# Editing a nanobody against an HNH endonuclease

The target was an HNH endonuclease, a member of a widespread family of DNA-cutting enzymes. Its site combined a helical face bearing aromatic and lysine side chains with neighboring loops, a short strand and part of another helix.

Target sequence: MTPKKKDRITSIKNSSKKKKLENPDLSGFFRLMLEELSTIRMSMTGKAIHFPTVCNVCHILPKRLYKSVATCRDNIVFLHESEHTVFDMYLDRMEFDKLETEFPFVWKYAVKKVLDMESRGMIKERGRLIIEIIDRYDRRKD

Starting nanobody (VHH) sequence: QVQLQESGGGLVQAGGSLRLSCAASGNVNTGDRRGWYRQAPGKEREFVAAILPDDVTNYADSVKGRFTISRDNAKNTVYLQMNSLKPEDTAVYYCASNNGRYWGQGTQVTVSS

Structure prediction before any mutation:
């Protein structure tokens, strides 16, 4: 029996993560996002983030419903905690007018990223949110 | 190793103008958010300006109306035009892409009173 090639024999150094760099788990993905945010320590809108946490790492397409892009950097925006709660609420309710008026910079970035990911075939799920974003924003389908 | 390179910094009198450039090479996606940040001695790094692929811009309140961010996609270069400079604008200016995934080394801007 030689399961040791995939065994945790060298896992004390976490060497299995080196072999799986192209497929990080969600935990490893958040670690990478926090490393990136810790370099800049600001939200996308320029608000200071003095102590970055996972609460500042915001999925555009929710990770629970859009697992195909849950670990995709293009599906991430960095927001201050005060922005994140409101942004998620508007997004969950698909209040696009409010996203456009209250988060104009963030939302234009997010829409571009969603449409780019869609055009590359990366989004496998067909939830209501992706359908509504395409219907509202994708000029090329016209 | 450095994928972003700032240039155009220097010493300028208050009220003067300066134009910074940020040339990108390597794997930086020209469709990404590009931005300018600055850090004065003893202070935290602060946001200055950002630009999206469709030329949508965002500015810190302290620089609105005085600074203009622009881009030239053919040259993979972002610019910061700084007018009506004040001593408070003295800092090292950094360009960044993807919210800090790629950083330049910084260029010093010093505004004398």
């Amino acid at each position: 029996m030689t399961p040791k090639k995939k065994d945790r024999i060298t896992s004390i150094k976490n060497s299995s993560k080196k072999k799986k760099l192209e497929n990080p788990d969600l935990s490893g993905f958040f670690r990478l996002m926090l490393e990136e945010l810790s370099t800049i320590r600001m939200s996308m809108t320029g608000k200071a983030i003095h102590f970055p946490t996972v609460c500042n790492v915001c999925h555009i397409l929710p990770k629970r419903l859009y697992k195909s892009v849950a670990t995709c950097r293009d599906n991430i925006v960095f927001l201050h905690e005060s922005e994140h709660t409101v942004f998620d609420m508007y997004l969950d309710r698909m209040e696009f007018d409010k996203l456009e008026t209250e988060f104009p910079f963030v939302w234009k970035y997010a829409v571009k990223k969603v449409l780019d990911m869609e055009s590359r075939g990366m989004i496998k799920e067909r939830g209501r949110l992706i359908i509504e974003i395409i219907d509202r924003y994708d000029r090329r389908k016209d | 190793q450095v994928q972003l390179q700032e240039s155009g910094g220097g010493l300028v009198q208050a009220g003067g103008s300066l134009r910074l450039s940020c040339a990108a090479s390597g794997n930086v996606n020209t469709g990404d958010r590009r931005g300018w940040y600055r850090q004065a001695p003893g202070k935290e790094r602060e946001f200055v300006a950002a630009i999206l692929p469709d030329d949508v811009t965002n500015y810190a309140d302290s620089v609105k109306g005085r600074f203009t961010i622009s881009r030239d996609n053919a040259k993979n270069t972002v610019y910061l035009q700084m007018n009506s400079l004040k001593p408070e604008d003295t800092a090292v200016y950094y360009c960044a892409s993807n919210n800090g995934r790629y950083w330049g080394q910084g260029t010093q801007v010093t505004v004398s009173s």

Numbering runs sequentially along each chain and follows no antibody scheme. At the start, the binder's CDR2 gathered around target Phe105, its CDR1 reached target Met44, Tyr109 and Lys113, and its CDR3 met target Glu36, Arg73 and Phe78. Framework residues covered target Ile40, Met42 and Gly46.

All structures were computer models, and every effect on binding was predicted from them without experimental measurement. A script chose the edits, and each candidate was built on the best design so far and compared with it.

## 1. G31I and A50I

The first candidate combined G31I in CDR1 with A50I in CDR2 and was predicted to diminish binding. Binder Gly31 had made no consistent contact, while Ala50 had rested against target Phe105. The edited nanobody could not be placed reliably on the target. Isoleucine may have been too bulky beside that ring, but the edits were not separated, and both were dropped.

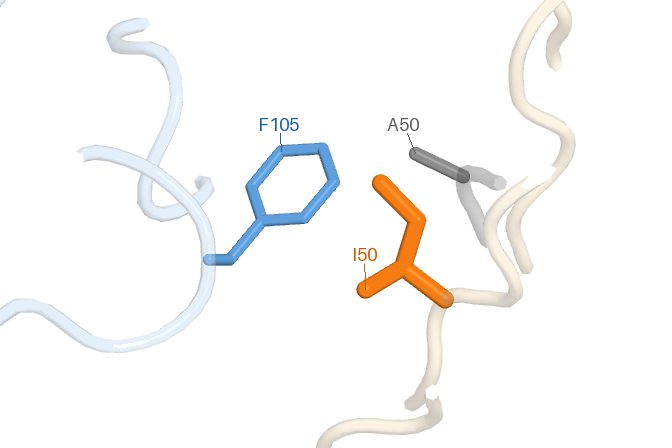
A50I beside target Phe105, with the old side chain in gray, the new one in orange and the target in blue. Here and below, any dashes link polar atoms that lie close in one sampled model; the text follows the consensus of the predictions, so the two can differ.

## 2. N99W

Predicted affinity decreased with N99W in CDR3. Binder Asn99 had lain against target Phe78, and the tryptophan version gave no trustworthy binding geometry. An aromatic neighbor does not guarantee room for another ring, and the indole perhaps did not fit. Asn99 stayed.

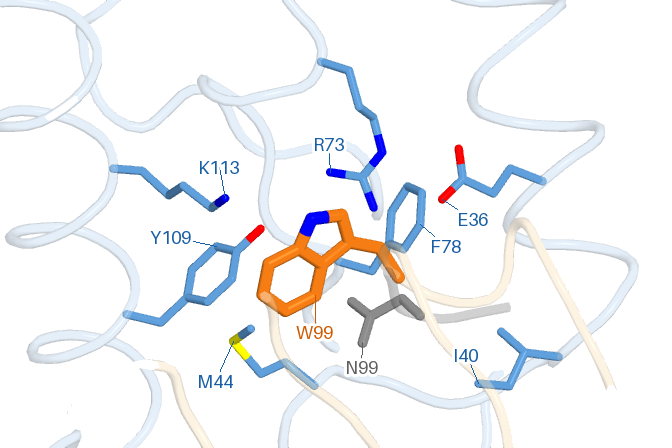
N99W laid onto the earlier design's pose, among target residues including Ile40, Arg73, Phe78 and Tyr109.

## 3. L52P and N58Y

Together, the CDR2 edits L52P and N58Y lowered predicted affinity. Binder Leu52 had spanned target Phe105, Lys108 and Tyr109, and binder Asn58 had also touched Phe105. The new complex was too uncertain to read. Proline could have removed useful packing or bent the loop, and tyrosine could have crowded Phe105. Neither was kept.

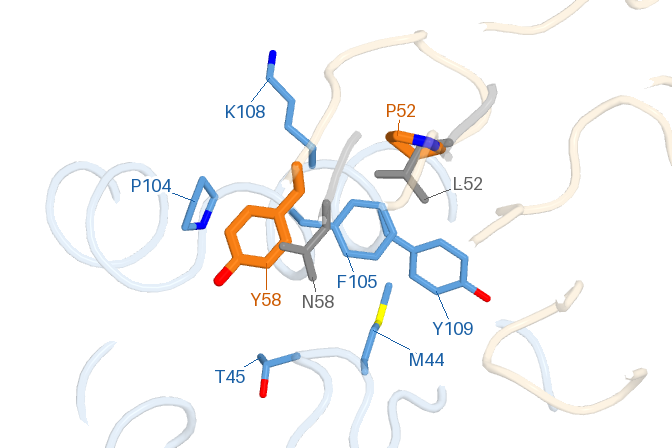
L52P and N58Y near target Phe105, Lys108 and Tyr109.

## 4. L52T and T57V

Pairing L52T with T57V in CDR2 was predicted to diminish binding, and the starting design remained in place. Again, no dependable pose emerged. Binder Thr57 had only grazed target Phe105, so the likelier cause was the loss of Leu52, whose hydrophobic reach a short, polar threonine cannot match. This pair alone could not establish that.

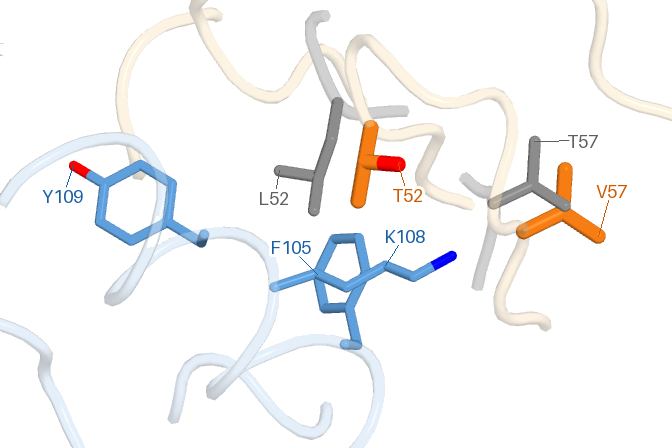
L52T and T57V with target Phe105, Lys108 and Tyr109.

## 5. R33F and V56S

R33F in CDR1 and V56S in CDR2 were jointly predicted to boost binding, and both were carried forward. Binder Arg33 had hydrogen-bonded to the backbone of target Met44 while lying against Met44, Phe105 and Tyr109. Phe33 gave up that bond but still met Met44 and Phe105, natural partners for a nonpolar ring.

At binder position 56, valine's packing against target Phe105 and Lys108 gave way to a serine hydrogen bond with Lys108. Either edit, or both, could have supplied the gain.

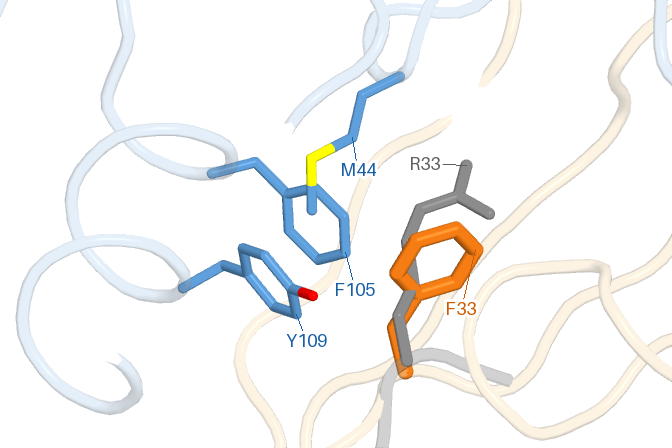
R33F with target Met44, Phe105 and Tyr109.

## 6. S56D

S56D in CDR2 left predicted affinity essentially unchanged. The serine's hydrogen bond to target Lys108 became a salt bridge with some packing, and the backbone of binder Gly31 gained a hydrogen bond to target Lys113. The cost of stripping water from a carboxylate may have offset the attraction. The best design so far retained Ser56.

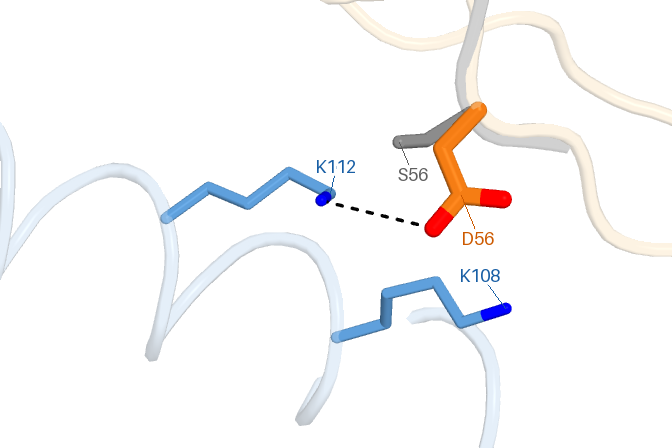
S56D near target Lys108 and Lys112, with the old binder laid onto the new pose.

## 7. G100Y

With G100Y in CDR3, predicted affinity increased. Binder Gly100 had scarcely reached target Ile40, whereas the tyrosine settled against it. The ring probably covered hydrophobic surface that glycine, lacking a side chain, had left open. Tyr100 joined the best design so far.

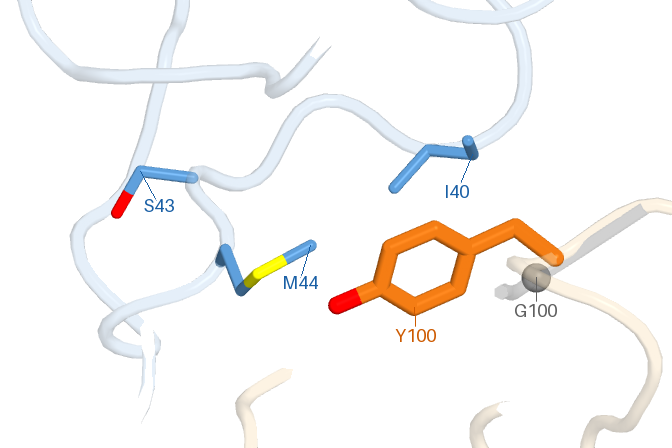
G100Y beside target Ile40, Ser43 and Met44.

## 8. A50S

The CDR2 edit A50S was predicted to diminish binding sharply. The methyl group of binder Ala50 had sat against target Phe105, and with serine the model found no convincing placement. A hydroxyl may be costly in a snug nonpolar contact. Together with the earlier isoleucine candidate, this suggested a need for a side chain both small and nonpolar. Ala50 was retained.

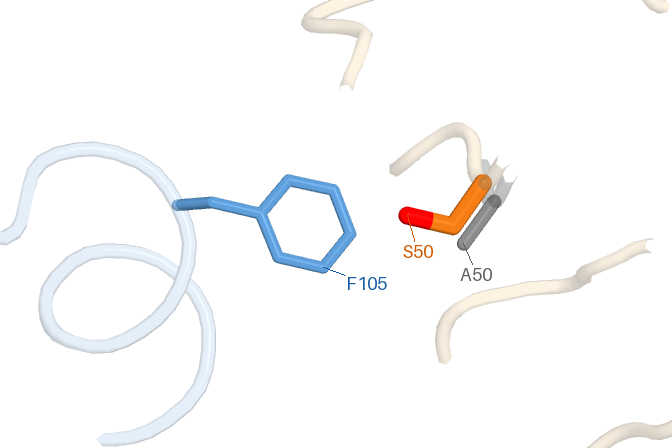
A50S next to target Phe105.

## 9. N29D

N29D in CDR1 brought a large increase in predicted affinity and was adopted. Binder Asn29 had lacked a stable partner, but Asp29 formed a salt bridge with target Lys113. It also lay near target Asp74, although the attraction apparently outweighed that repulsion. Elsewhere, the backbone of binder Asn98 regained a hydrogen bond to target Arg73, and binder Phe47 lost contact with target Met42. Since asparagine and aspartate are nearly the same size, charge was the plausible driver.

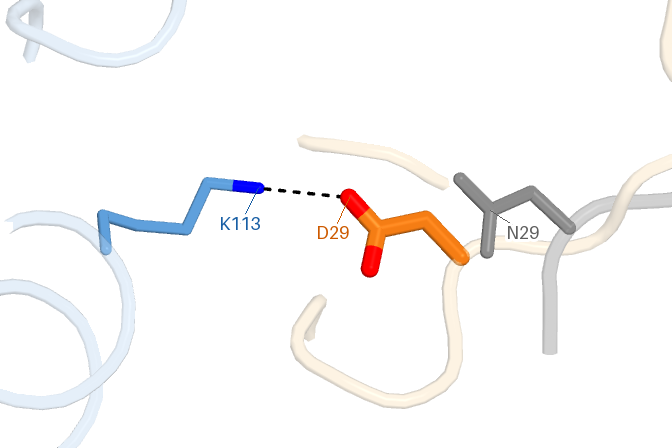
N29D with target Lys113.

## 10. N98H and R101I

The CDR3 pair N98H and R101I decreased predicted affinity substantially. Binder Asn98 had bonded through its backbone to target Arg73; His98 still hydrogen-bonded to that residue and also touched target Tyr109. Binder Arg101 had leaned on Arg73 despite their shared positive charge, whereas Ile101 made no lasting contact. Lost packing or altered loop geometry may have outweighed the relief of repulsion. Both edits were discarded, their separate effects unknown.

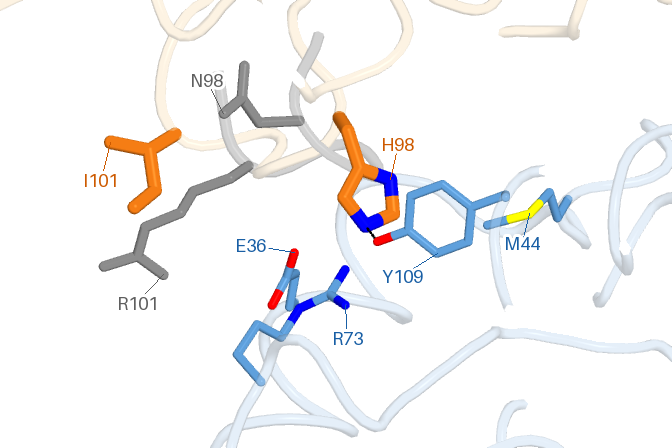
N98H and R101I among target Glu36, Met44, Arg73 and Tyr109.

## 11. T57L

T57L in CDR2 was predicted to diminish binding greatly and was not kept. Both threonine and leucine merely brushed target Phe105, so the local contacts did not explain the result. Over in CDR3, binder Asn98 lost its backbone hydrogen bond to target Arg73 while binder Asn99 came to rest against that arginine, hinting at an indirect shift in how the nanobody sat.

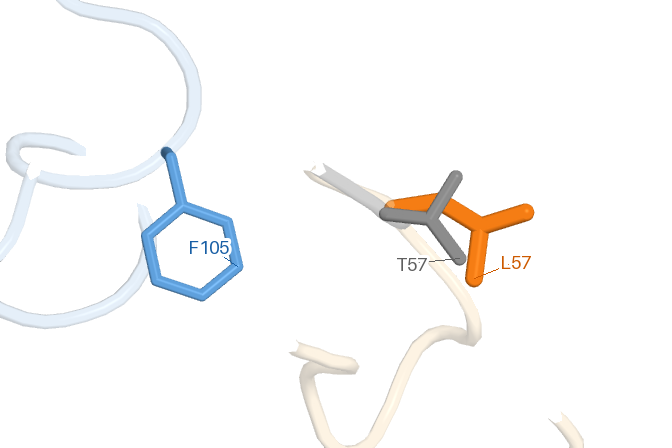
T57L near target Phe105.

## 12. I51V and T57V

Predicted affinity held about level with I51V and T57V in CDR2, and neither was carried forward. Both binder positions stayed at the fringe of target Phe105. Valine shares threonine's size and beta-branched shape, which may be why it was tolerated here when leucine was not. That also pointed further toward L52T as the liability in candidate 4.

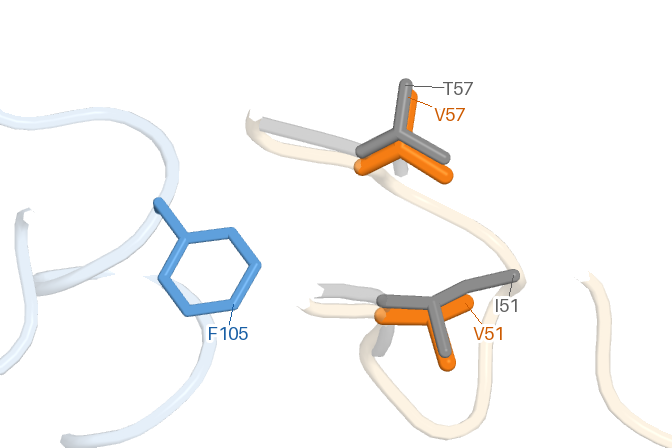
I51V and T57V beside target Phe105.

## 13. N98D

After N98D in CDR3, predicted affinity decreased steeply. Binder Asp98 preserved the backbone hydrogen bond to target Arg73 and gained a salt bridge with target Lys113, while binder Arg101 paired with target Asp74. However, the new carboxylate also sat close to Asp74, and binder Asp29 already engaged Lys113. Another acid probably overloaded this region with negative charge despite the added salt bridges. Asn98 stayed.

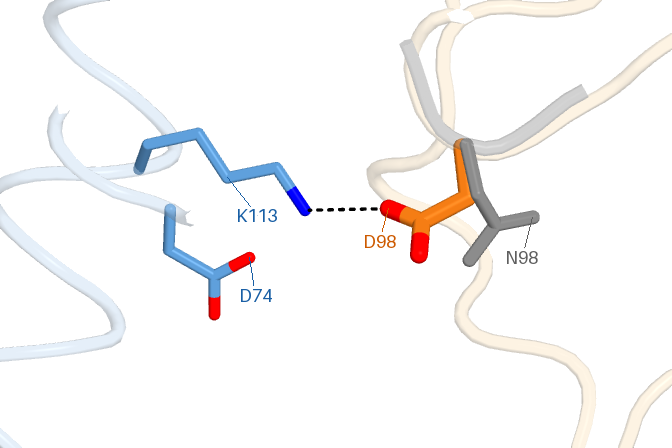
N98D with target Asp74 and Lys113.

## 14. G31T and D55G

The candidate carrying G31T in CDR1 and D55G in CDR2 was predicted to boost binding and became the best design so far. Binder Gly31 had only skimmed target Lys112, Lys113 and Asp116. Thr31 nestled against Lys112 and Asp116 and hydrogen-bonded to Lys113, and binder Asp32 gained packing against Lys113 too.

Binder position 55 had no regular target partner before or after. The contacts therefore favored threonine as the explanation, though glycine might have helped by relaxing the CDR2 turn.

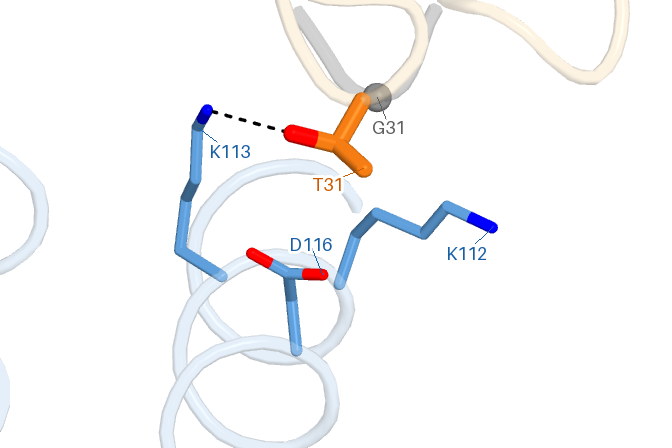
G31T with target Lys112, Lys113 and Asp116.

## 15. Y100H

Y100H in CDR3 reduced predicted affinity. By this stage, binder Tyr100 covered target Ile40, Met42 and Ser43 and hydrogen-bonded to the Ser43 backbone. Histidine held only the Ile40 contact, presumably because it was too short to span the loop.

Binder Asn99 picked up contacts with target Arg73 and Tyr109, but binder Asp32 let go of Tyr109 and binder Asn98 lost its bond to Arg73. The tyrosine was kept.

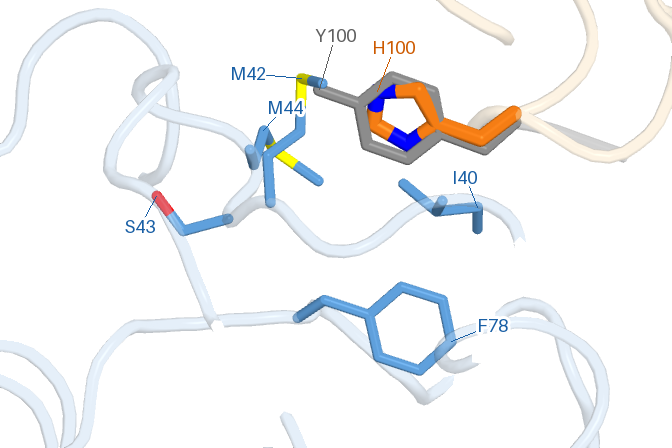
Y100H among target Ile40, Met42, Ser43, Met44 and Phe78.

## 16. T31I

In CDR1, T31I was predicted to diminish binding, so Thr31 remained. Isoleucine maintained none of threonine's contacts with target Lys112, Lys113 and Asp116, and binder Asp29 lost its salt bridge to Lys113. Binder Asp29 and Asp32 also ceased to lie near target Asp74, apparently too little compensation. This charged patch seemed to suit a compact hydroxyl-bearing residue better than a larger hydrocarbon, which may have mattered in candidate 1 as well.

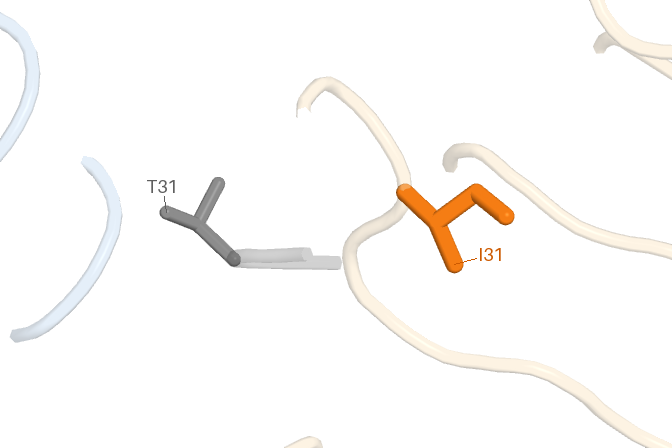
T31I with the old binder laid onto the new pose and no target residue near enough to draw.

## The resulting design

The best design overall was candidate 14, carrying N29D, G31T, R33F, D55G, V56S and G100Y. Its predicted affinity was far above that of the starting nanobody, and its interface was modelled with confidence, although whether it really binds remains unknown.

Final sequence: QVQLQESGGGLVQAGGSLRLSCAASGNVDTTDFRGWYRQAPGKEREFVAAILPDGSTNYADSVKGRFTISRDNAKNTVYLQMNSLKPEDTAVYYCASNNYRYWGQGTQVTVSS

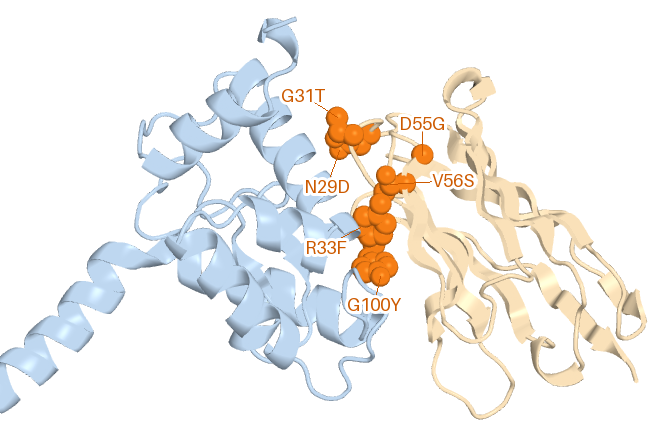
The whole final complex, with the target in pale blue, the binder in pale orange and side chains that differ from the start as orange spheres.

## What this target wants from a binder

The predictions favored a nonpolar center around target Phe105 and Tyr109, with a small alanine at binder position 50 and, on the evidence of paired edits, leucine at 52 and phenylalanine at 33. At binder position 100, they favored a long aromatic side chain with a hydrogen-bonding tip, able to reach from target Ile40 to Ser43.

Around that center, the target's lysines were best met by polar partners. Target Lys113 took acids at binder positions 29 and 32 and a hydrogen bond from Thr31. Target Lys108 paired with binder Asp54 and Ser56, and an acid at 56 added no clear benefit. In CDR3, neutral Asn98 and Asn99 held target Arg73 through their backbones, and Arg101 paired with target Glu36. The framework contributed too, with binder Tyr37 against target Met42 and binder Glu44 bridging to target Arg41.

The predictions argued against serine and probably bulk at binder position 50, leucine at 57, isoleucine at 31, tryptophan at 99 and a shorter ring at 100. Negative charge had to be placed with care: aspartate reached target Lys113 from either 29 or 98, yet it was predicted to boost binding strongly at the former and diminish it strongly at the latter.